Scientist: How does a nanobody grip a surface where greasy side chains lie among charges of both signs and exposed backbone? That is the problem posed by this site on a MORN repeat variant from Dyadobacter.

The target sequence is: MKRYHLVFIFLLSLAENAFGQSAALFFQSADIGNARTDSSIRDVWPQKFGKYMRIKYTNGDKTKILKDSVWGFRSRKGRLYRMYKGEPYQFVVKDGYIKYYYDTFALTEPTIIPVTEARYSATLDSPIVFSKKKARRK

The starting nanobody is: QVQLVETGGGLVQPGGSLKLSCAASGSILDFIAVGWYRQAPGKQRELVATMYVDGVTNSEDSVKGRFTISRDNAKNTVYLQMNSLKPEDTAVYYCNALRTRYTLPEYWGQGTQVTVSS

Structure prediction before any mutation:
Amino acid sequence: MKRYHLVFIFLLSLAENAFGQSAALFFQSADIGNARTDSSIRDVWPQKFGKYMRIKYTNGDKTKILKDSVWGFRSRKGRLYRMYKGEPYQFVVKDGYIKYYYDTFALTEPTIIPVTEARYSATLDSPIVFSKKKARRK
Amino acid sequence: QVQLVETGGGLVQPGGSLKLSCAASGSILDFIAVGWYRQAPGKQRELVATMYVDGVTNSEDSVKGRFTISRDNAKNTVYLQMNSLKPEDTAVYYCNALRTRYTLPEYWGQGTQVTVSS
Repeated sequence: MKRYHLVFIFLLSLAENAFGQSAALFFQSADIGNARTDSSIRDVWPQKFGKYMRIKYTNGDKTKILKDSVWGFRSRKGRLYRMYKGEPYQFVVKDGYIKYYYDTFALTEPTIIPVTEARYSATLDSPIVFSKKKARRK
Repeated sequence: QVQLVETGGGLVQPGGSLKLSCAASGSILDFIAVGWYRQAPGKQRELVATMYVDGVTNSEDSVKGRFTISRDNAKNTVYLQMNSLKPEDTAVYYCNALRTRYTLPEYWGQGTQVTVSS
């Protein structure tokens, strides 16, 4: 029973990690998809009010870092966020543009509130703007 | 649901060149990152080069200056130009792509063999 239990837990944990569902911090945009990200992070989220990101490690330890020190993060559920002007923006890539959802509070992560107004950037590091045309294309 | 198919592998002499291709069944403009990994017999798969949606590239130190990642968006194809090949570059090369949808699925090709030998 113990051996089956450990193997079952390991297989479930491996499947989650294999799909990139573990949380991560990105100190620069090029950290996305980088194998060098810290795999000991279990969860990361921004303070609703304040200047810190909160981090929970797999061993239960907790710490915080400045929001301004990170480009973005992957949540425990695998959603990608860019930190922009102190706020988390969930994003997807579509047609070569980075599309951001306005209602992107990581604090309500189980709920994705439909947004009526999307935002865009042409690159992972360019300004977030209200239209594809303003995002500039190269 | 996205398929990746690698081609362009083969046998080449040391100092030679090869160009690998990875054809995607969907638009590569929907990936945040595409890249190449390799796995030699008995070794773990290792990153070779990555290209992000905004065109930024990153490559492993052992291949810098010799390997170049590129893409053709109209053909939904990613390339790895390999120059100055060495016997240590012998491996199966795999294409990889990362999406940003609700779950963050990775996609892998089946691999193409590259052999550098006299």

Colleague: All the structures and effects here come from computation rather than measurement. Numbering runs sequentially along each chain, without an antibody scheme, and every substitution is in the binder.

Scientist: What is the expected effect of D30N on binding?

Colleague: It is expected to diminish binding. D30, in CDR1, forms a salt bridge with target K94 and hydrogen-bonds to the backbone of target D95, despite their like charges. Asparagine keeps the size but drops the charge, and the mutant has no reliable placement, suggesting that the carboxylate matters.

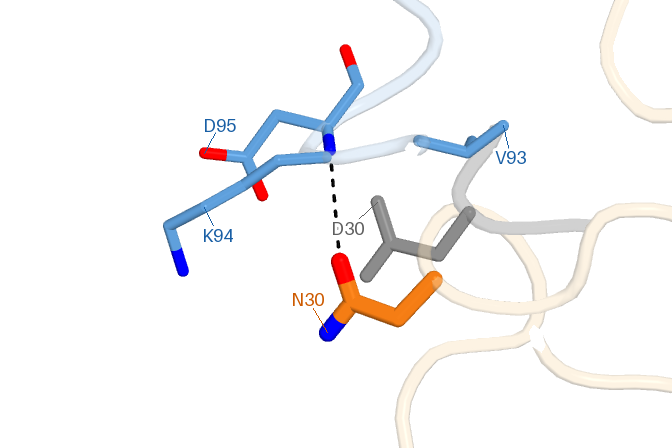
D30N near target V93, K94 and D95, with the old side chain gray, the new one orange and target residues blue. The close-ups each come from a single predicted structure, whose polar contacts are dashed; only those that persist from model to model count as bonds in the text.

Scientist: Is N58L+E106L beneficial, detrimental or neutral?

Colleague: Detrimental, by prediction. Neither N58 in CDR2 nor E106 in CDR3 touches the target steadily, yet with two leucines the binding mode becomes uncertain. The contacts don't explain this.

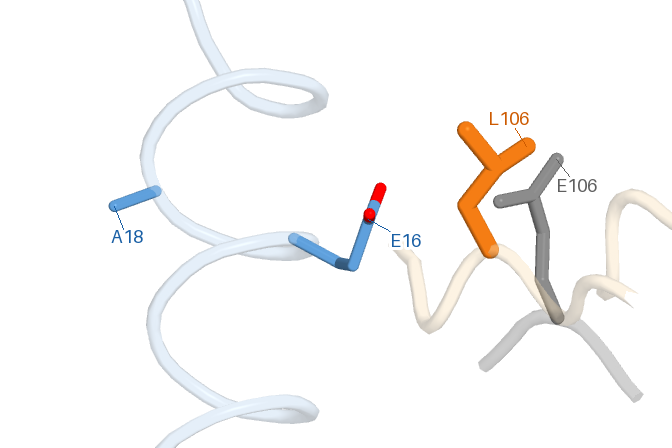
E106L with target E16 and A18.

Scientist: Could D30E+D54S strengthen binding?

Colleague: No, the prediction is weaker binding, with no settled pose. Glutamate keeps the charge at position 30 but reaches farther. D54, in CDR2, rests against target T123 and L124 and hydrogen-bonds to the L124 backbone, which serine may be too short to do. Either change could be responsible.

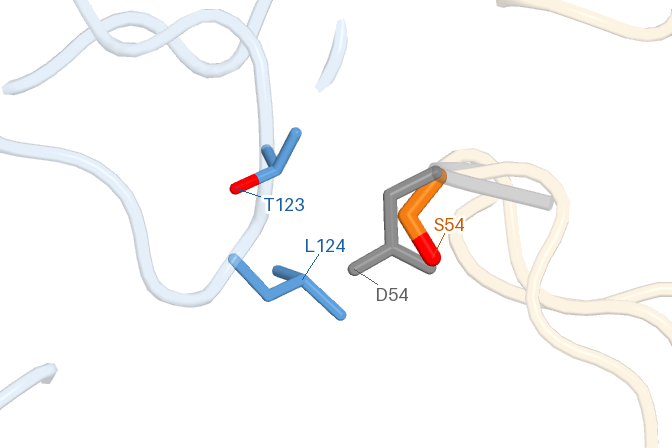
D54S laid onto the earlier pose, near target T123 and L124.

Scientist: What would you anticipate from L29D+L98I?

Colleague: A predicted decline. L29 in CDR1 lies against target D95 and G96, with a backbone hydrogen bond to G96, while L98 in CDR3 covers target G33. The mutant cannot be placed with confidence. An aspartate might repel target D95, or isoleucine's branching might fit poorly.

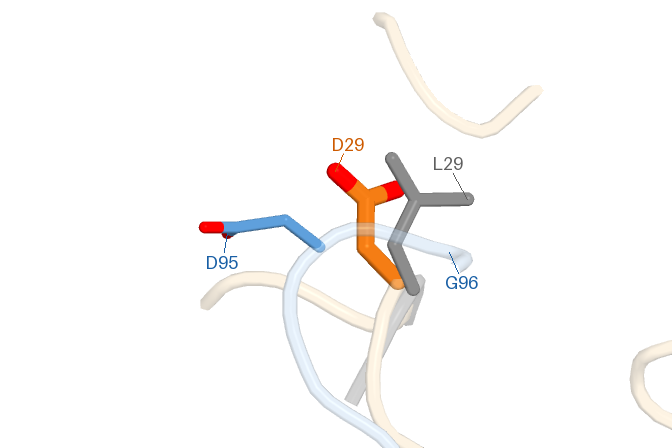
L29D overlaid on the earlier pose, beside target D95 and G96.

Scientist: What should D30K do?

Colleague: It is expected to weaken binding, and no dependable pose emerges. A positive side chain replaces the salt-bridge partner of target K94, plausibly turning attraction into repulsion.

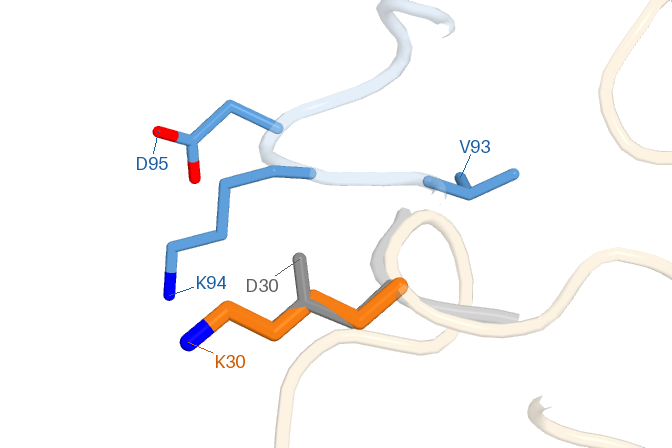
D30K on the earlier pose, with target V93, K94 and D95.

Scientist: How would you label L29S+V53I?

Colleague: Detrimental in the prediction, with the docking left unresolved. Serine shrinks the side chain lying on target D95 and G96. Isoleucine enlarges V53, a CDR2 residue nestled against target V93, G96 and I98. Crowding there is possible, but the pair doesn't isolate it.

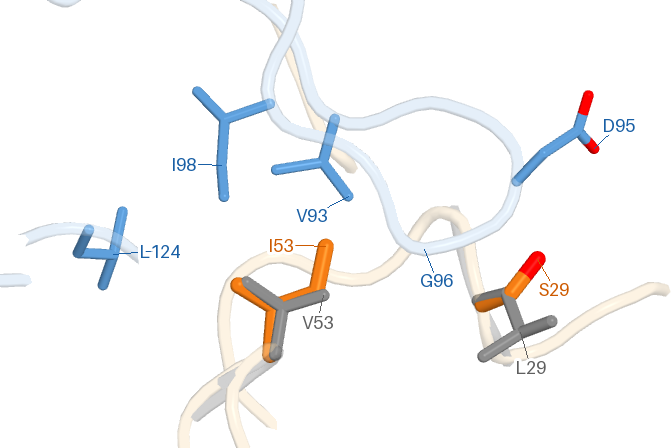
V53I and L29S laid onto the earlier pose, near target V93, D95, G96, I98 and L124.

Scientist: Might D54E+Y102V boost binding?

Colleague: No, it is predicted to reduce binding, and the interface is poorly defined. Glutamate lengthens the side chain that bonds to the backbone of target L124. Valine cannot supply the hydrogen bond that Y102, in CDR3, makes to target R79. Either could cost a polar contact.

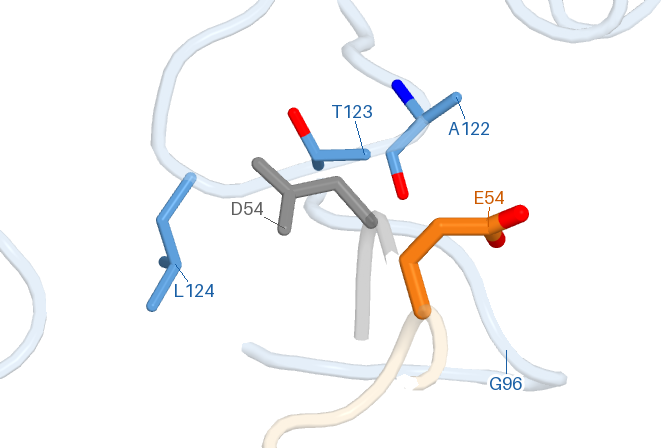
D54E with target G96, A122, T123 and L124.

Scientist: What outcome do you foresee for L29H+T103N?

Colleague: A decline in modelled binding, without a trustworthy pose. Histidine puts a polar ring where leucine meets target D95 and G96. T103 in CDR3 has no steady contact to lose, though changing it could alter the loop's shape.

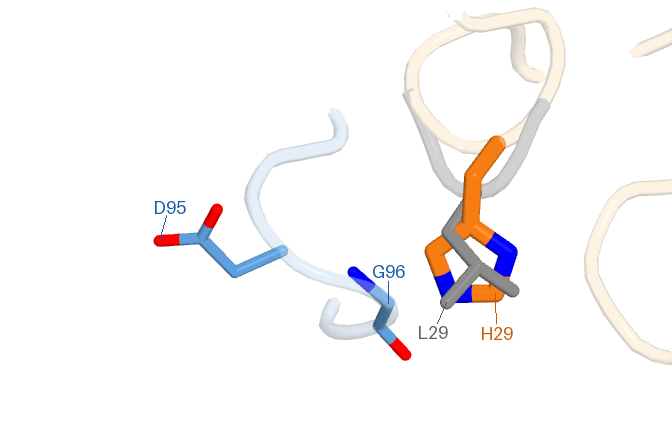
L29H beside target D95 and G96.

Scientist: What effect is expected from R101E?

Colleague: It is expected to enhance binding, and it becomes the running best. The pose shifts, but neither residue at this CDR3 position touches the target steadily, so direct contacts offer no explanation. Perhaps a more negative loop suits a target rich in lysine and arginine.

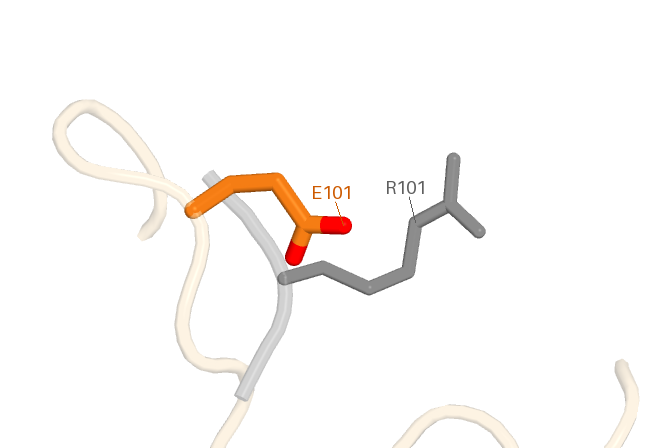
R101E, with no target residue close enough to be drawn.

Scientist: With E101 carried forward, which label fits L29Y+F31L?

Colleague: Strongly detrimental, as predicted against the new running best. Tyrosine adds bulk against target D95 and G96, while leucine replaces a CDR1 ring that only grazes target V93. No clear pose results. Crowding or a reshaped loop might be the cause.

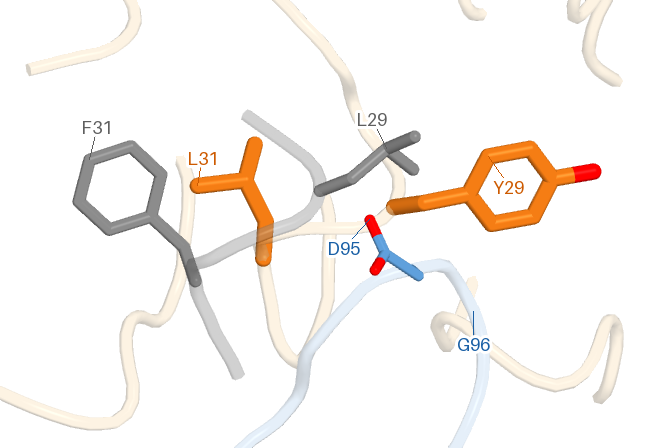
L29Y and F31L with target D95 and G96.

Scientist: Could L29W+T100R tighten binding?

Colleague: No, predicted binding falls sharply and the placement is uncertain. T100, in CDR3, sits against target L80, F91, V92 and V93 and hydrogen-bonds to the V93 backbone. A long, charged arginine seems ill suited to that greasy patch, although the large tryptophan at position 29 may share the blame.

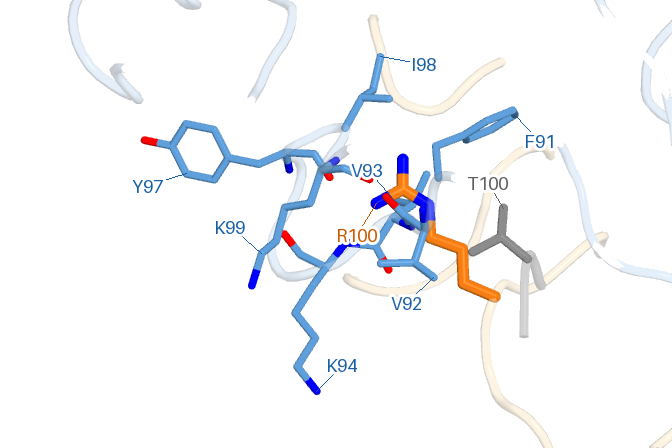
T100R overlaid on the earlier pose, near target F91, V92, V93, K94, Y97, I98 and K99.

Scientist: What do you anticipate for I32Y+V53R?

Colleague: A large predicted decline, with no convincing docking. The binder's I32, in CDR1, fits among the target's I32, F91, V93 and L124, and binder V53 meets target V93, G96 and I98. Both substitutions push larger, more polar groups into hydrophobic surroundings, which may not accommodate them.

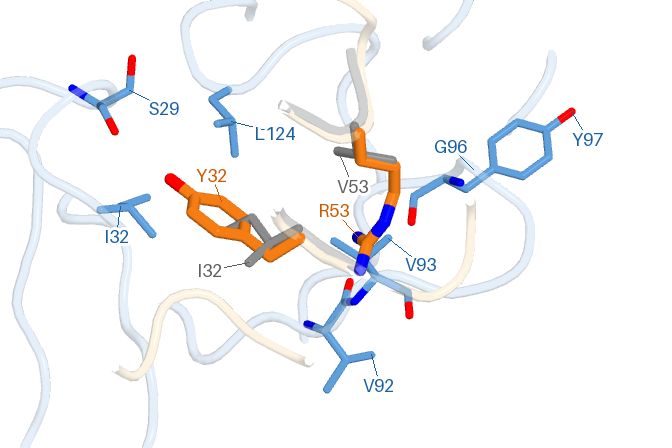
I32Y and V53R on the earlier pose, with target S29, I32, V92, V93, G96, Y97 and L124.

Scientist: How is I32T+D54I expected to affect binding?

Colleague: It is expected to diminish binding greatly, leaving the pose undetermined. Threonine offers the target's hydrophobic cluster less carbon and a hydroxyl. Isoleucine at position 54 has no side-chain group to bond with the backbone of target L124. Each plausibly mismatches its surroundings.

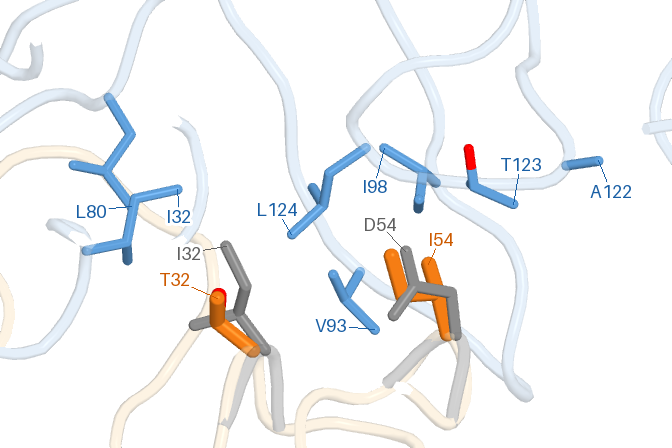
I32T and D54I laid onto the earlier pose, near target I32, L80, V93, I98, A122, T123 and L124.

Scientist: Would you call L29S+P105T beneficial, detrimental or neutral?

Colleague: Beneficial, by prediction, so both join E101 in the running best. S29 still touches target D95 and keeps the backbone hydrogen bond to target G96, while position 105 in CDR3 has no steady contact before or after. The pose shifts: binder V53 gains a backbone hydrogen bond to target R137, L98 reaches target I32, and T103 meets target G78, though Y102 stops packing against target R79.

Removing proline may let CDR3 settle differently, but neither substitution is isolated. L29S fared worse alongside V53I, so its company or background evidently matters.

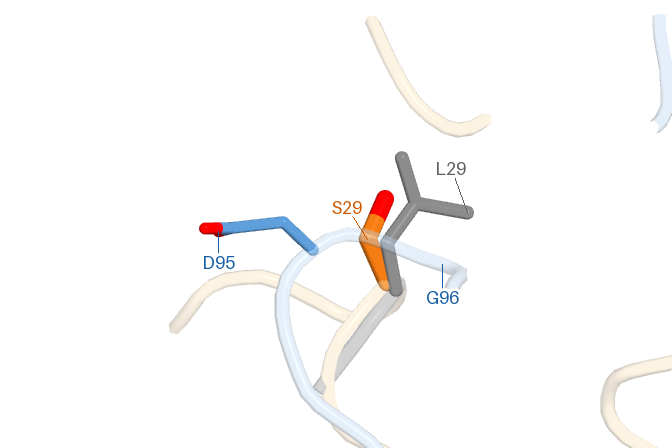
L29S beside target D95 and G96.

Scientist: Could D30K boost binding on this background?

Colleague: No, it is predicted to reduce binding heavily. Lysine rests on target D95 but loses aspartate's salt bridge to target K94 and its hydrogen bond to the D95 backbone. Binder S29 trades its bond to target G96 for one to D95. Binder I32 and V53 gain contact with target L124 as Y52 loses it. Approaching an acidic residue apparently cannot replace what D30 provides.

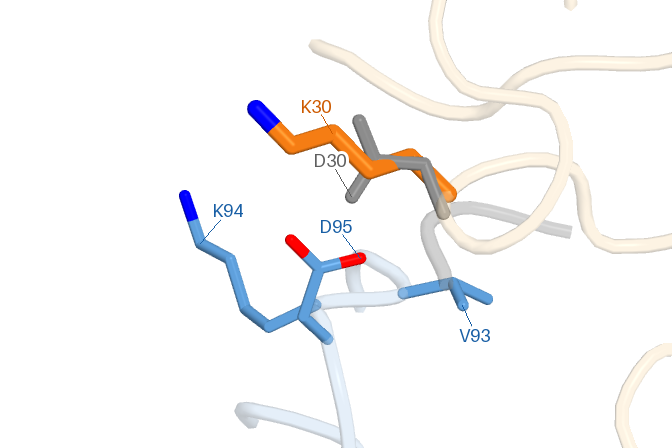
D30K with target V93, K94 and D95.

Scientist: What would you expect from Y52N+T100V?

Colleague: A predicted improvement, making this the running best. In CDR2, asparagine gives up tyrosine's packing and hydrogen bond with target A30 but still touches target L124. V100 keeps threonine's contacts with target L80 and V92 and adds V93, including a backbone-to-backbone hydrogen bond. A methyl in place of a hydroxyl plausibly suits that patch, though the credit belongs to the pair.

As the pose shifts, binder I32 gains target L124, and S29 lets go of target D95 and G96. D30 loses its salt bridge but gains contact with target V93 and a hydrogen bond to the target's G96 backbone, so its value probably goes beyond pairing charges.

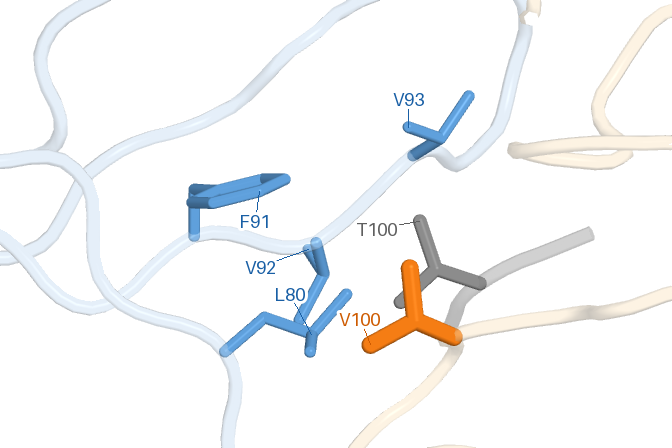
T100V with target L80, F91, V92 and V93.

Scientist: What is the likely effect of V53A+E101D?

Colleague: It is expected to diminish binding greatly. V53 lies against target L124, with its backbone bonded to target R137, whereas alanine only brushes L124. Position 101 scarcely touches target V92 with either acid. Binder V100 loses its backbone bond to target V93, and D30 leaves target V93 and G96, ending up near the like charge of D95. Lost packing at position 53 is a plausible cause, but an unconfirmed one.

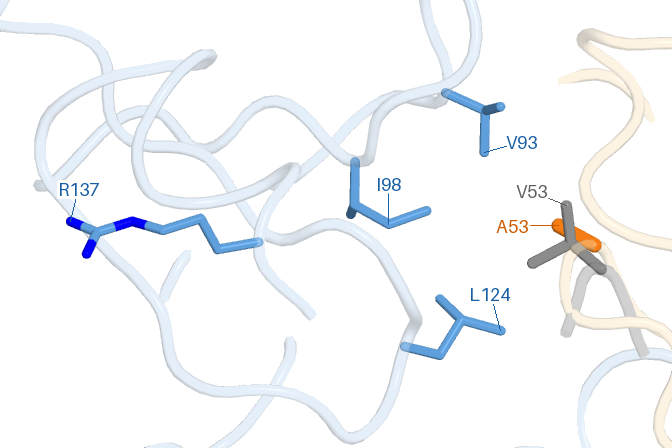
V53A with target V93, I98, L124 and R137.

Scientist: Which label would you give D54A?

Colleague: Strongly detrimental to predicted binding. D54 lies on target T123 and L124, hydrogen-bonds to the L124 backbone and now forms a salt bridge with target R137, despite the target's nearby D125. Alanine retains only the T123 contact. The pose shifts, and binder Y37 loses its hydrogen bond to target G33. Binder S29 and D30 regain their earlier bonds to target G96 and K94, respectively, without rescuing the mutant. This single substitution suggests that D54 is an anchor.

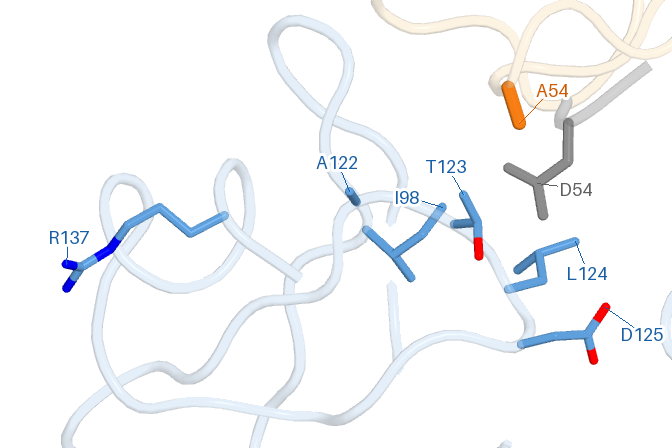
D54A with target I98, A122, T123, L124, D125 and R137.

Scientist: Which design comes out best overall?

Colleague: The one carrying L29S+Y52N+T100V+R101E+P105T. It is predicted to bind far better than the start, with a confidently modelled interface.

Its sequence is: QVQLVETGGGLVQPGGSLKLSCAASGSISDFIAVGWYRQAPGKQRELVATMNVDGVTNSEDSVKGRFTISRDNAKNTVYLQMNSLKPEDTAVYYCNALRVEYTLTEYWGQGTQVTVSS

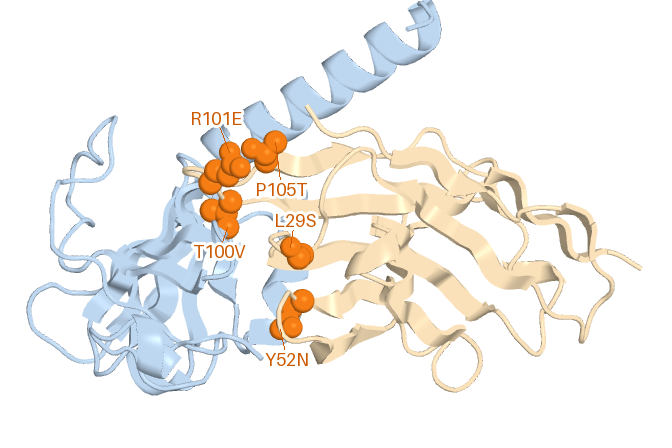
The final complex, with the target pale blue, the binder pale orange and side chains that differ from the start as orange spheres.

Scientist: So what does this target want from a binder?

Colleague: The predictions favor compact hydrophobic side chains at the center: binder I32 against target I32, V93 and L124, V53 against target L124, and V100 against target L80, V92 and V93. Around them they favor two aspartates that bond to target backbone, D30 at D95 and G96, and D54 at L124, where it also pairs with R137.

CDR3 extends the modelled interface, with Y102 bonding to target R79 and L104 lying on target F19, R74 and L80. Framework residues Y37, L47 and W108 meet target G33, N34 and R36. Glutamate is favored over arginine at binder position 101, while S29, N52, V100 and T105 have support only as parts of pairs.

The clearest things to avoid, by these predictions, are neutralizing or reversing the charge of D30 and trimming D54 to alanine. Paired substitutions also caution against rings at position 29, bulky polar side chains at 32, 53 and 100, and shrinking the hydrophobic residues at 32 and 53.